Target, an AraC effector-binding domain-containing protein: METQKIEAFDVVGISIRTTNKNQQAAKDIPALWERFISESITEKIPNKISDDVYCIYTEYESDHTQPYTVILGCKVKSLEDIPKGMVSKKIATTEYQKFTAKGNLREGIIYDKWLEIWNTDLNRKFTSDFEIYKEKSMNPNGAEVDIFIAVEN

Starting nanobody, numbered sequentially along the chain: EVQLLESGGGEVQPGGSLRLSCAASGFTVGDSLMSWYRQAPGKQREWVSTIKIDGETNYAESVKGRFTISRDNAKNTLYLQMSSLRAEDTAVYYCATYEKGRGGGYYPFIAYWGQGTLVTVKP

Modelled complex:
Amino acid sequence: METQKIEAFDVVGISIRTTNKNQQAAKDIPALWERFISESITEKIPNKISDDVYCIYTEYESDHTQPYTVILGCKVKSLEDIPKGMVSKKIATTEYQKFTAKGNLREGIIYDKWLEIWNTDLNRKFTSDFEIYKEKSMNPNGAEVDIFIAVEN
Amino acid sequence: EVQLLESGGGEVQPGGSLRLSCAASGFTVGDSLMSWYRQAPGKQREWVSTIKIDGETNYAESVKGRFTISRDNAKNTLYLQMSSLRAEDTAVYYCATYEKGRGGGYYPFIAYWGQGTLVTVKP
């Protein structure tokens, strides 16, 4: 199992606190994405390093069975001038196991990859995990989305 | 098969008005998140406005109070009413629609773009 170290970085975006219990995340996370798109949050984030969209799962109460925070945002060079209604988060330097979802976004490839992750025997840290969505270059019929899972040594 | 066809562009003096249309086929306009984007020469495509399925509208700061997004579900058409036009509004304007992922995926994405219609505001 190959892991990689990712140096600390800053994200600015919108967030929601949710849980997998009673399918609450299945309502909350799509609503957060709808807000992200319909308010064009990506264009309102200052100091972006790129237009890549980060979906970050963080602030776990314990593990994936307990409440956690989801942030939709962009990687930024500076935390100055954070707009009202947005949050910032520093993602600490840590080791990650990378998973890649490839295929047609219309067919649920991201969720299928999460099912694989949940069934993989990983030594998960439950600090922050994230998905990276490439802006504008992403082909929905042949998409490639990287998912990084924080792990212990 | 989804198609989006923009029209209504043209030349206009500063302070003038134009109404852009986006005729949609292959889906129902009222059942989708739809947006207008624009691209000025030498610049990246930028978001202008979005109308949600429930009718809520959002606008880029640069166009608030001057542009109005709307739709006519009977004609299956999205509109952008532009007023108080300025030279910096010169761009090709595109409409776009979004799809949700299937199989429990959460990520919506821009699935279809129109070909664009040119708006030129004279200096």

All structures and binding outcomes here are computed predictions, with no experiments behind them.

## Candidate 1

Does R102P reduce how well the binder holds onto the target?

Prediction: Yes, the modelled hold is reduced. In the binder's CDR3, R102 only grazes target L105, R106, E107 and G108, yet the proline variant has no reliable pose. Such faint contacts do not explain the loss. Proline restricts the backbone, so its effect may depend on the surrounding loop. The starting design remains the baseline.

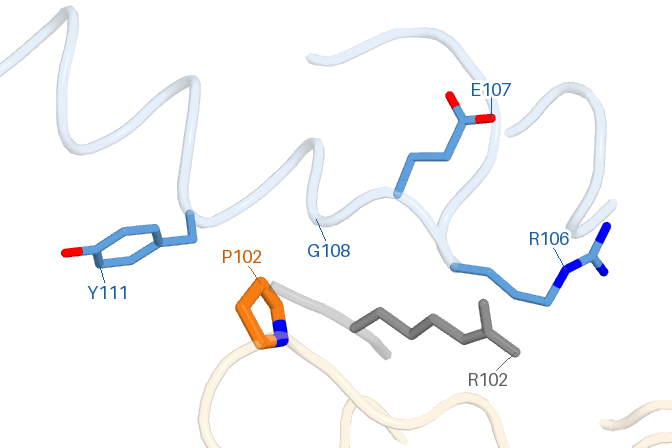
R102P near target R106, E107, G108 and Y111, with the old side chain gray, the new one orange and target residues blue. The close-ups each come from a single predicted structure, whose polar contacts are dashed; the text follows the consensus of the predictions, so the two can differ.

## Candidate 2

If we swap in F109R, does the binder hold on any differently?

Prediction: Yes, it is expected to hold less well. CDR3 residue F109 rests against target L105, R106 and P140, whereas the arginine variant cannot be confidently placed. Trading an aromatic ring for a positive charge beside target R106 is plausibly unfavorable. The baseline stays.

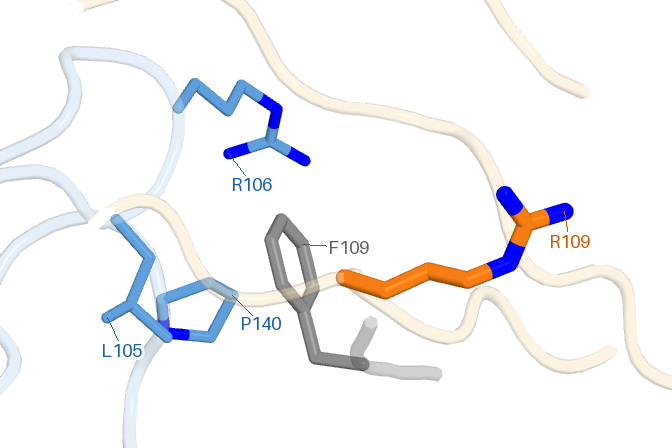
F109R laid onto the earlier pose, beside target L105, R106 and P140.

## Candidate 3

Does Y98W/P108L/F109R strengthen or weaken the complex?

Prediction: It weakens the computed complex. In the baseline's CDR3, Y98 touches target I37, P108 meets target W33 and I37, and F109 covers the target's L105 patch. The variant has no dependable pose and is dropped. F109R is unfavorable alone, so the other two mutations cannot be judged here.

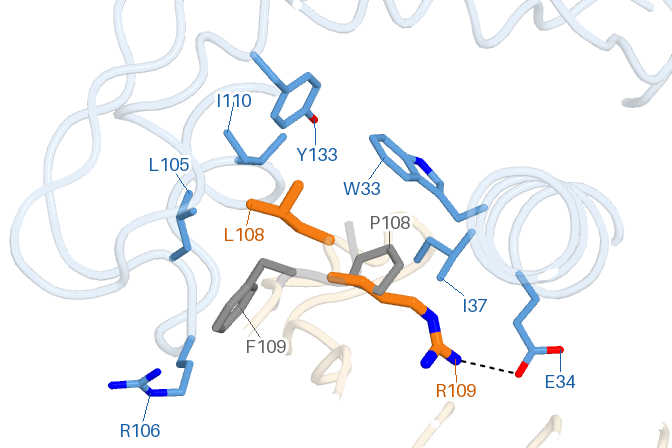
F109R and P108L among target residues including W33, I37, L105 and R106.

## Candidate 4

Does T50H weaken or strengthen the binder's grip?

Prediction: It weakens the predicted grip. T50, in CDR2, sits against target S38, and with histidine no convincing arrangement emerges. The ring may be too bulky for this spot. The baseline keeps threonine.

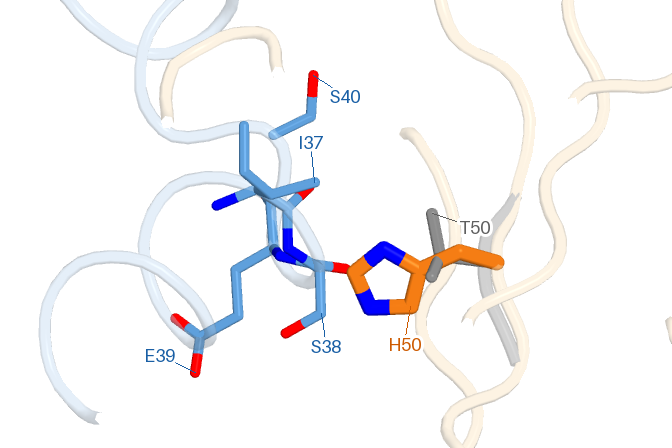
T50H laid onto the earlier pose, beside target I37, S38, E39 and S40.

## Candidate 5

Does G104S loosen the binder's hold?

Prediction: No, the modelled hold is about the same. Serine in CDR3 settles against target Y111, which glycine only brushes, and the pose shifts. Binder P108, F109 and I110 gain contact with target Y133, I37 and L105, respectively, while binder N58, Y107 and F109 lose packing against target S38, W33 and L105. These changes seem to cancel, and the mutation is not kept.

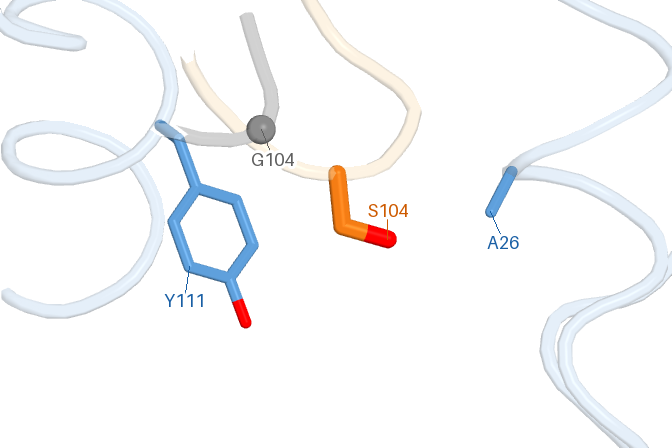
G104S with target A26 and Y111.

## Candidate 6

With K52R/I53T/F109Y swapped in, does the hold change?

Prediction: Yes, the binder is predicted to hold on better. In CDR2, R52 keeps lysine's contacts with target E34 and S38 and adds a salt bridge to E39. Binder T53 touches and hydrogen-bonds to target E34, where isoleucine had no steady contact, and binder N58 gains a hydrogen bond to target S38. Y109 retains phenylalanine's contacts.

Better polar pairing with this acidic helix may explain the gain, though no mutation is isolated. All three enter the baseline.

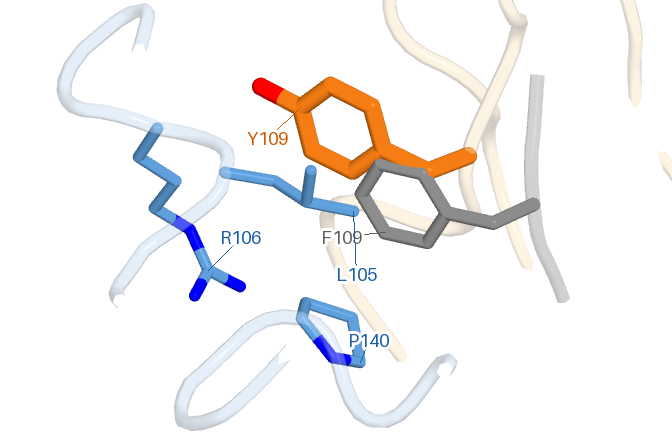
F109Y with target L105, R106 and P140.

## Candidate 7

Is the complex stronger or weaker with R52Y/Y98M/G105L?

Prediction: The computed complex is far weaker. In the baseline, binder R52 pairs with target E39, Y98 leans on target I37, and G105 skims target I110. The variant has no trustworthy pose and is discarded. Tyrosine cannot form the salt bridge, methionine lacks a ring, and leucine may crowd CDR3, so any of them could contribute.

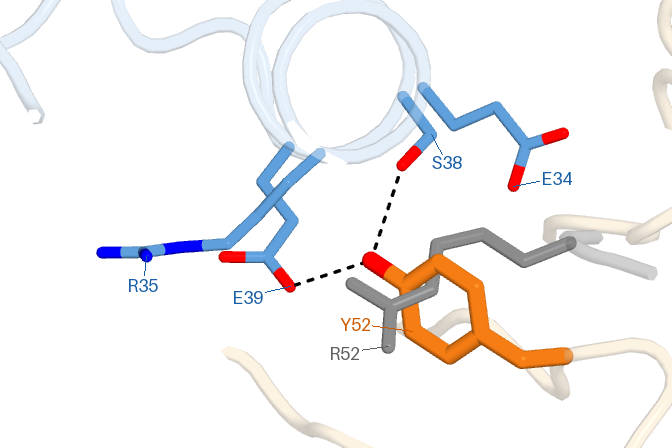
R52Y with target E34, R35, S38 and E39.

## Candidate 8

Does S32A reduce the binder's hold on the target?

Prediction: No, the predicted hold becomes firmer. Neither serine nor alanine at this CDR1 position steadily touches the target, and neighboring binder L33 loses contact with target I37. The contacts leave the gain unexplained, although an effect on loop shape is possible. S32A joins the baseline.

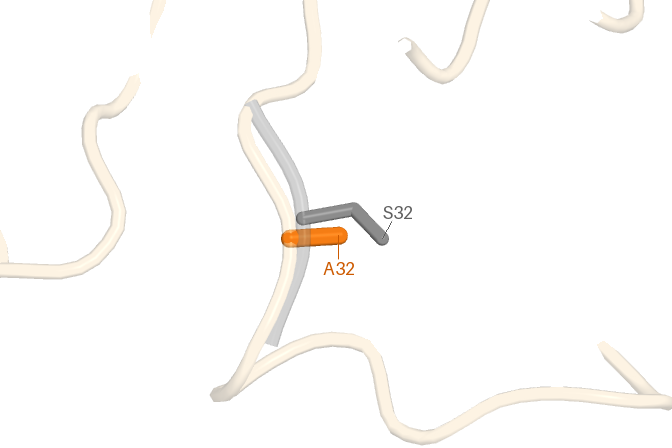
S32A, with no target residue close enough to draw.

## Candidate 9

If we introduce L33V/Y109R, does the binder hold on differently?

Prediction: Yes, it loses much of its modelled hold. Binder L33 touches target E34, and binder Y109 lies against target L105, R106 and P140. After mutation, the placement is uncertain. The result echoes F109R and suggests a preference for a ring at 109, though the shorter valine may also matter. The baseline stands.

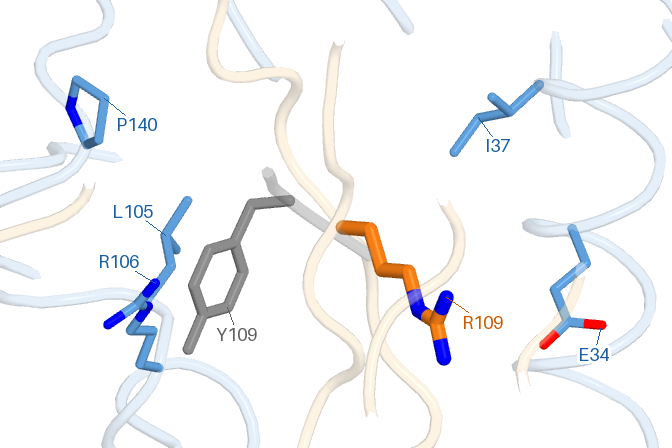
Y109R with target E34, I37, L105, R106 and P140.

## Candidate 10

Does Y98W/R102P strengthen or weaken the complex?

Prediction: It strengthens the predicted complex and becomes the baseline. Binder W98 keeps tyrosine's contact with target I37, while P102 nestles against target R106, E107 and G108, replacing an arginine that only grazed target Y111.

The pose shifts. Binder L33 regains target I37, and framework W47 gains target E39 and S40. Binder T53 loses its hydrogen bonds to target E34, and R52's salt bridge moves from target E39 to E34. Since R102P alone is unfavorable in the starting design, proline's fit probably depends on W98, the mutations already kept, or both.

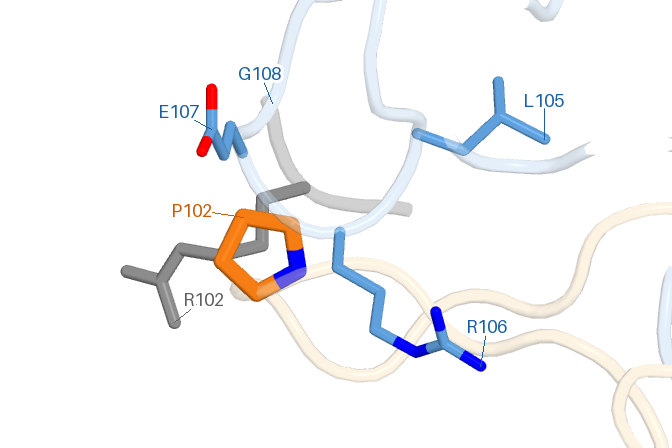
R102P with the old binder laid onto the new pose, beside target L105, R106, E107 and G108.

## Candidate 11

Does R52H/Y107V/Y109T weaken or strengthen the grip?

Prediction: It greatly weakens the expected grip. In the baseline, R52 pairs with target E34, Y107 lies against target L105, I110 and Y133, and Y109 also reaches target L105 and Y133. No credible pose remains after mutation. Losing both rings and a dependable positive charge probably matters, but the effects cannot be separated. The baseline stays.

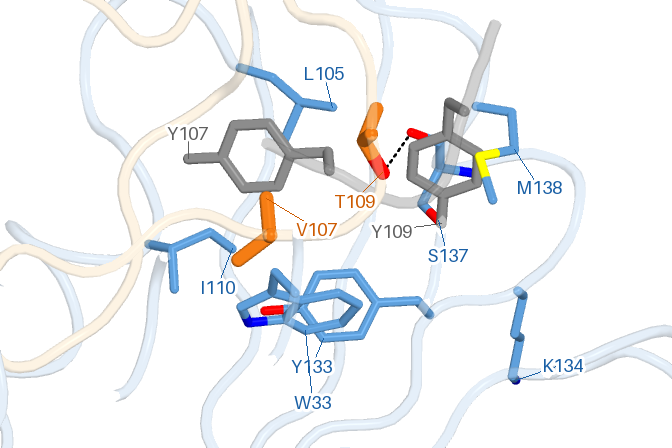
Y109T and Y107V among target residues including L105, I110, Y133 and M138.

## Candidate 12

Does Y109F reduce how well the binder holds on?

Prediction: Yes, the computed hold is sharply reduced. Binder Y109 contacts target L105, Y133, S137 and M138 and hydrogen-bonds to the backbone of K134. Phenylalanine preserves most of that packing but loses the S137 contact and the hydrogen bond. Only a hydroxyl is removed, which suggests that it anchors CDR3 in this pose. The baseline keeps tyrosine.

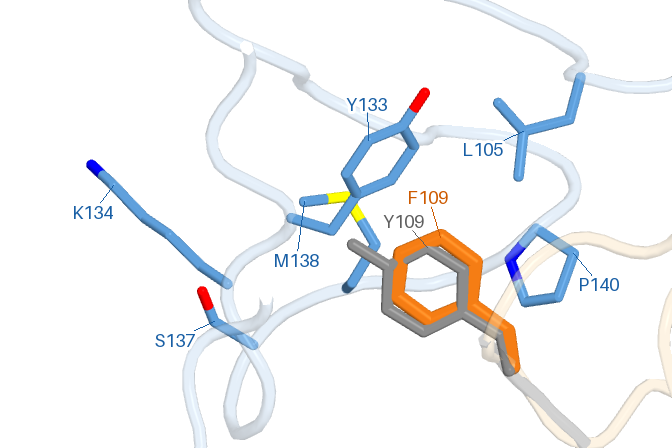
Y109F with target L105, Y133, K134, S137, M138 and P140.

## Candidate 13

If we swap in R52A, is the hold any different?

Prediction: Yes, the predicted hold is weaker. Binder R52 lies along target E34 and S38 and forms a salt bridge with E34, whereas alanine scarcely reaches S38. Binder W47 also loses target E39. New contacts from binder L33 and N58 to target S38, and from binder Y106 to target E34, apparently fail to compensate. Arginine is retained.

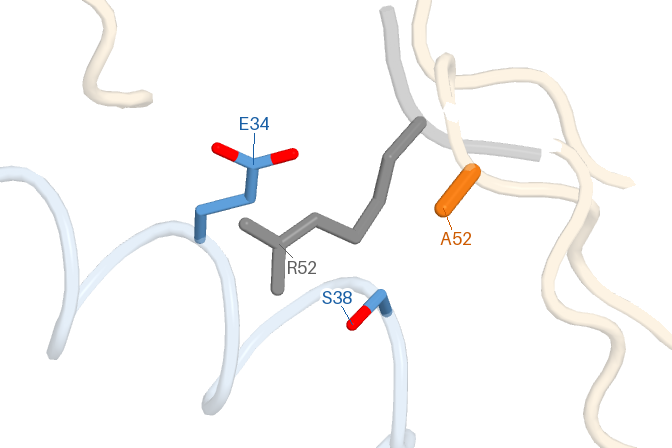
R52A with target E34 and S38.

## Candidate 14

Does L33V/P108V/Y109F make the complex stronger or weaker?

Prediction: It makes the modelled complex much weaker. Binder L33 normally meets target E34 and I37, and binder P108 fits against target W33, V53 and Y133. The variant cannot be reliably positioned and is set aside. Removing Y109's hydroxyl is already very costly alone, so the valines' effects remain unknown.

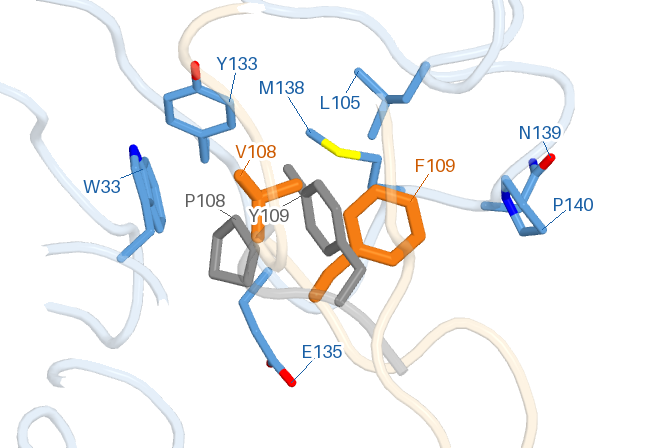
Y109F and P108V among target residues including W33, L105, Y133 and M138.

## Candidate 15

Is the binder's grip weakened or strengthened by N58S?

Prediction: The computed grip is greatly weakened. N58, in CDR2, rests against target S38 and E39, and the serine variant finds no convincing pose. Serine is also polar but may be too short to preserve that fit. The baseline is unchanged.

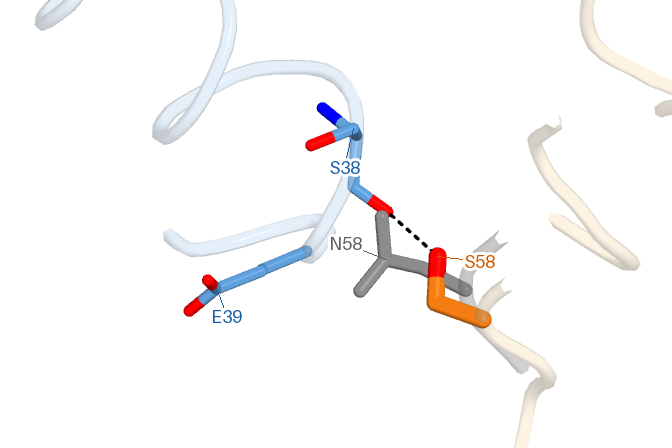
N58S with target S38 and E39.

## Candidate 16

Does L33I/Y107A/Y109T lessen the binder's hold?

Prediction: Yes, the expected hold falls steeply. Binder L33 sits by target E34 and I37, while both tyrosines cover target L105 and Y133. The variant's placement is unresolved, and it is not kept. Losing the rings and the hydrogen bond to target K134 is a likely cause, though isoleucine's different branching may contribute.

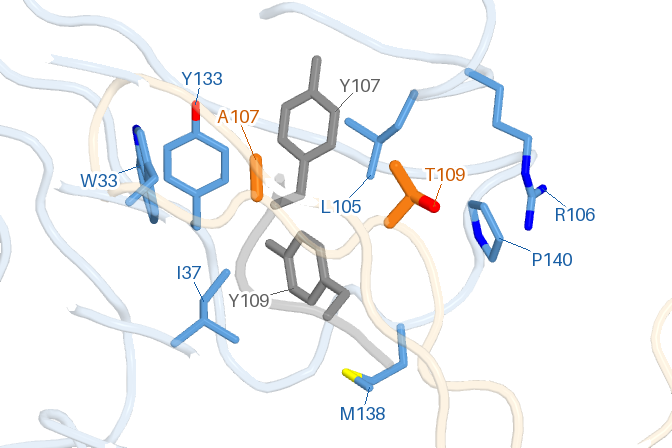
Y109T and Y107A laid onto the earlier pose, near target residues including W33, L105, Y133 and M138.

## What the predictions favor

The best design is candidate 10, which carries S32A/K52R/I53T/Y98W/R102P/F109Y. Its interface is confidently modelled, and it is predicted to bind far better than the start.

Final sequence: EVQLLESGGGEVQPGGSLRLSCAASGFTVGDALMSWYRQAPGKQREWVSTIRTDGETNYAESVKGRFTISRDNAKNTLYLQMSSLRAEDTAVYYCATWEKGPGGGYYPYIAYWGQGTLVTVKP

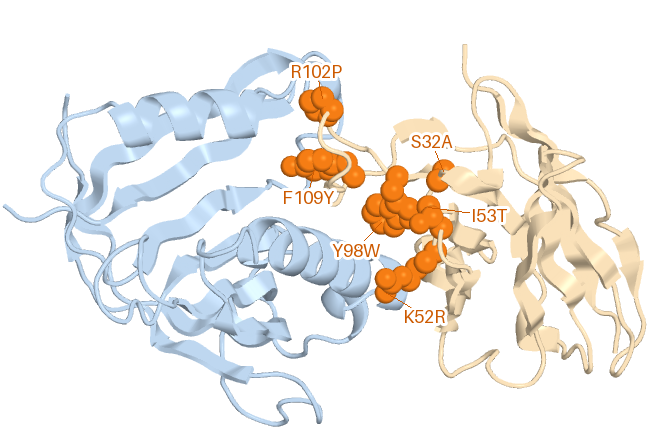
The whole final complex, with the target pale blue, the binder pale orange and side chains that differ from the start as orange spheres.

Along the target's acidic stretch from E34 to S40, the predictions favor a long, positive side chain at binder position 52, compact T50 and the amide of N58, with L33 and W47 packing alongside. A32 is favored without steady target contact.

Around target W33, L105 and Y133, they favor rings in CDR3: Y107, P108 and, with the clearest evidence, Y109, which hydrogen-bonds to the target's K134 backbone. Binder E99 supplies a negative charge for target R106. Binder W98 and P102, against target I37 and R106 to G108, are supported only as a pair.

The models argue against histidine at binder position 50, shortening 52 or 58, and replacing Y109 with arginine or even phenylalanine. They also favor retesting mutations as the baseline changes, since the same side chain can meet different partners once the pose shifts.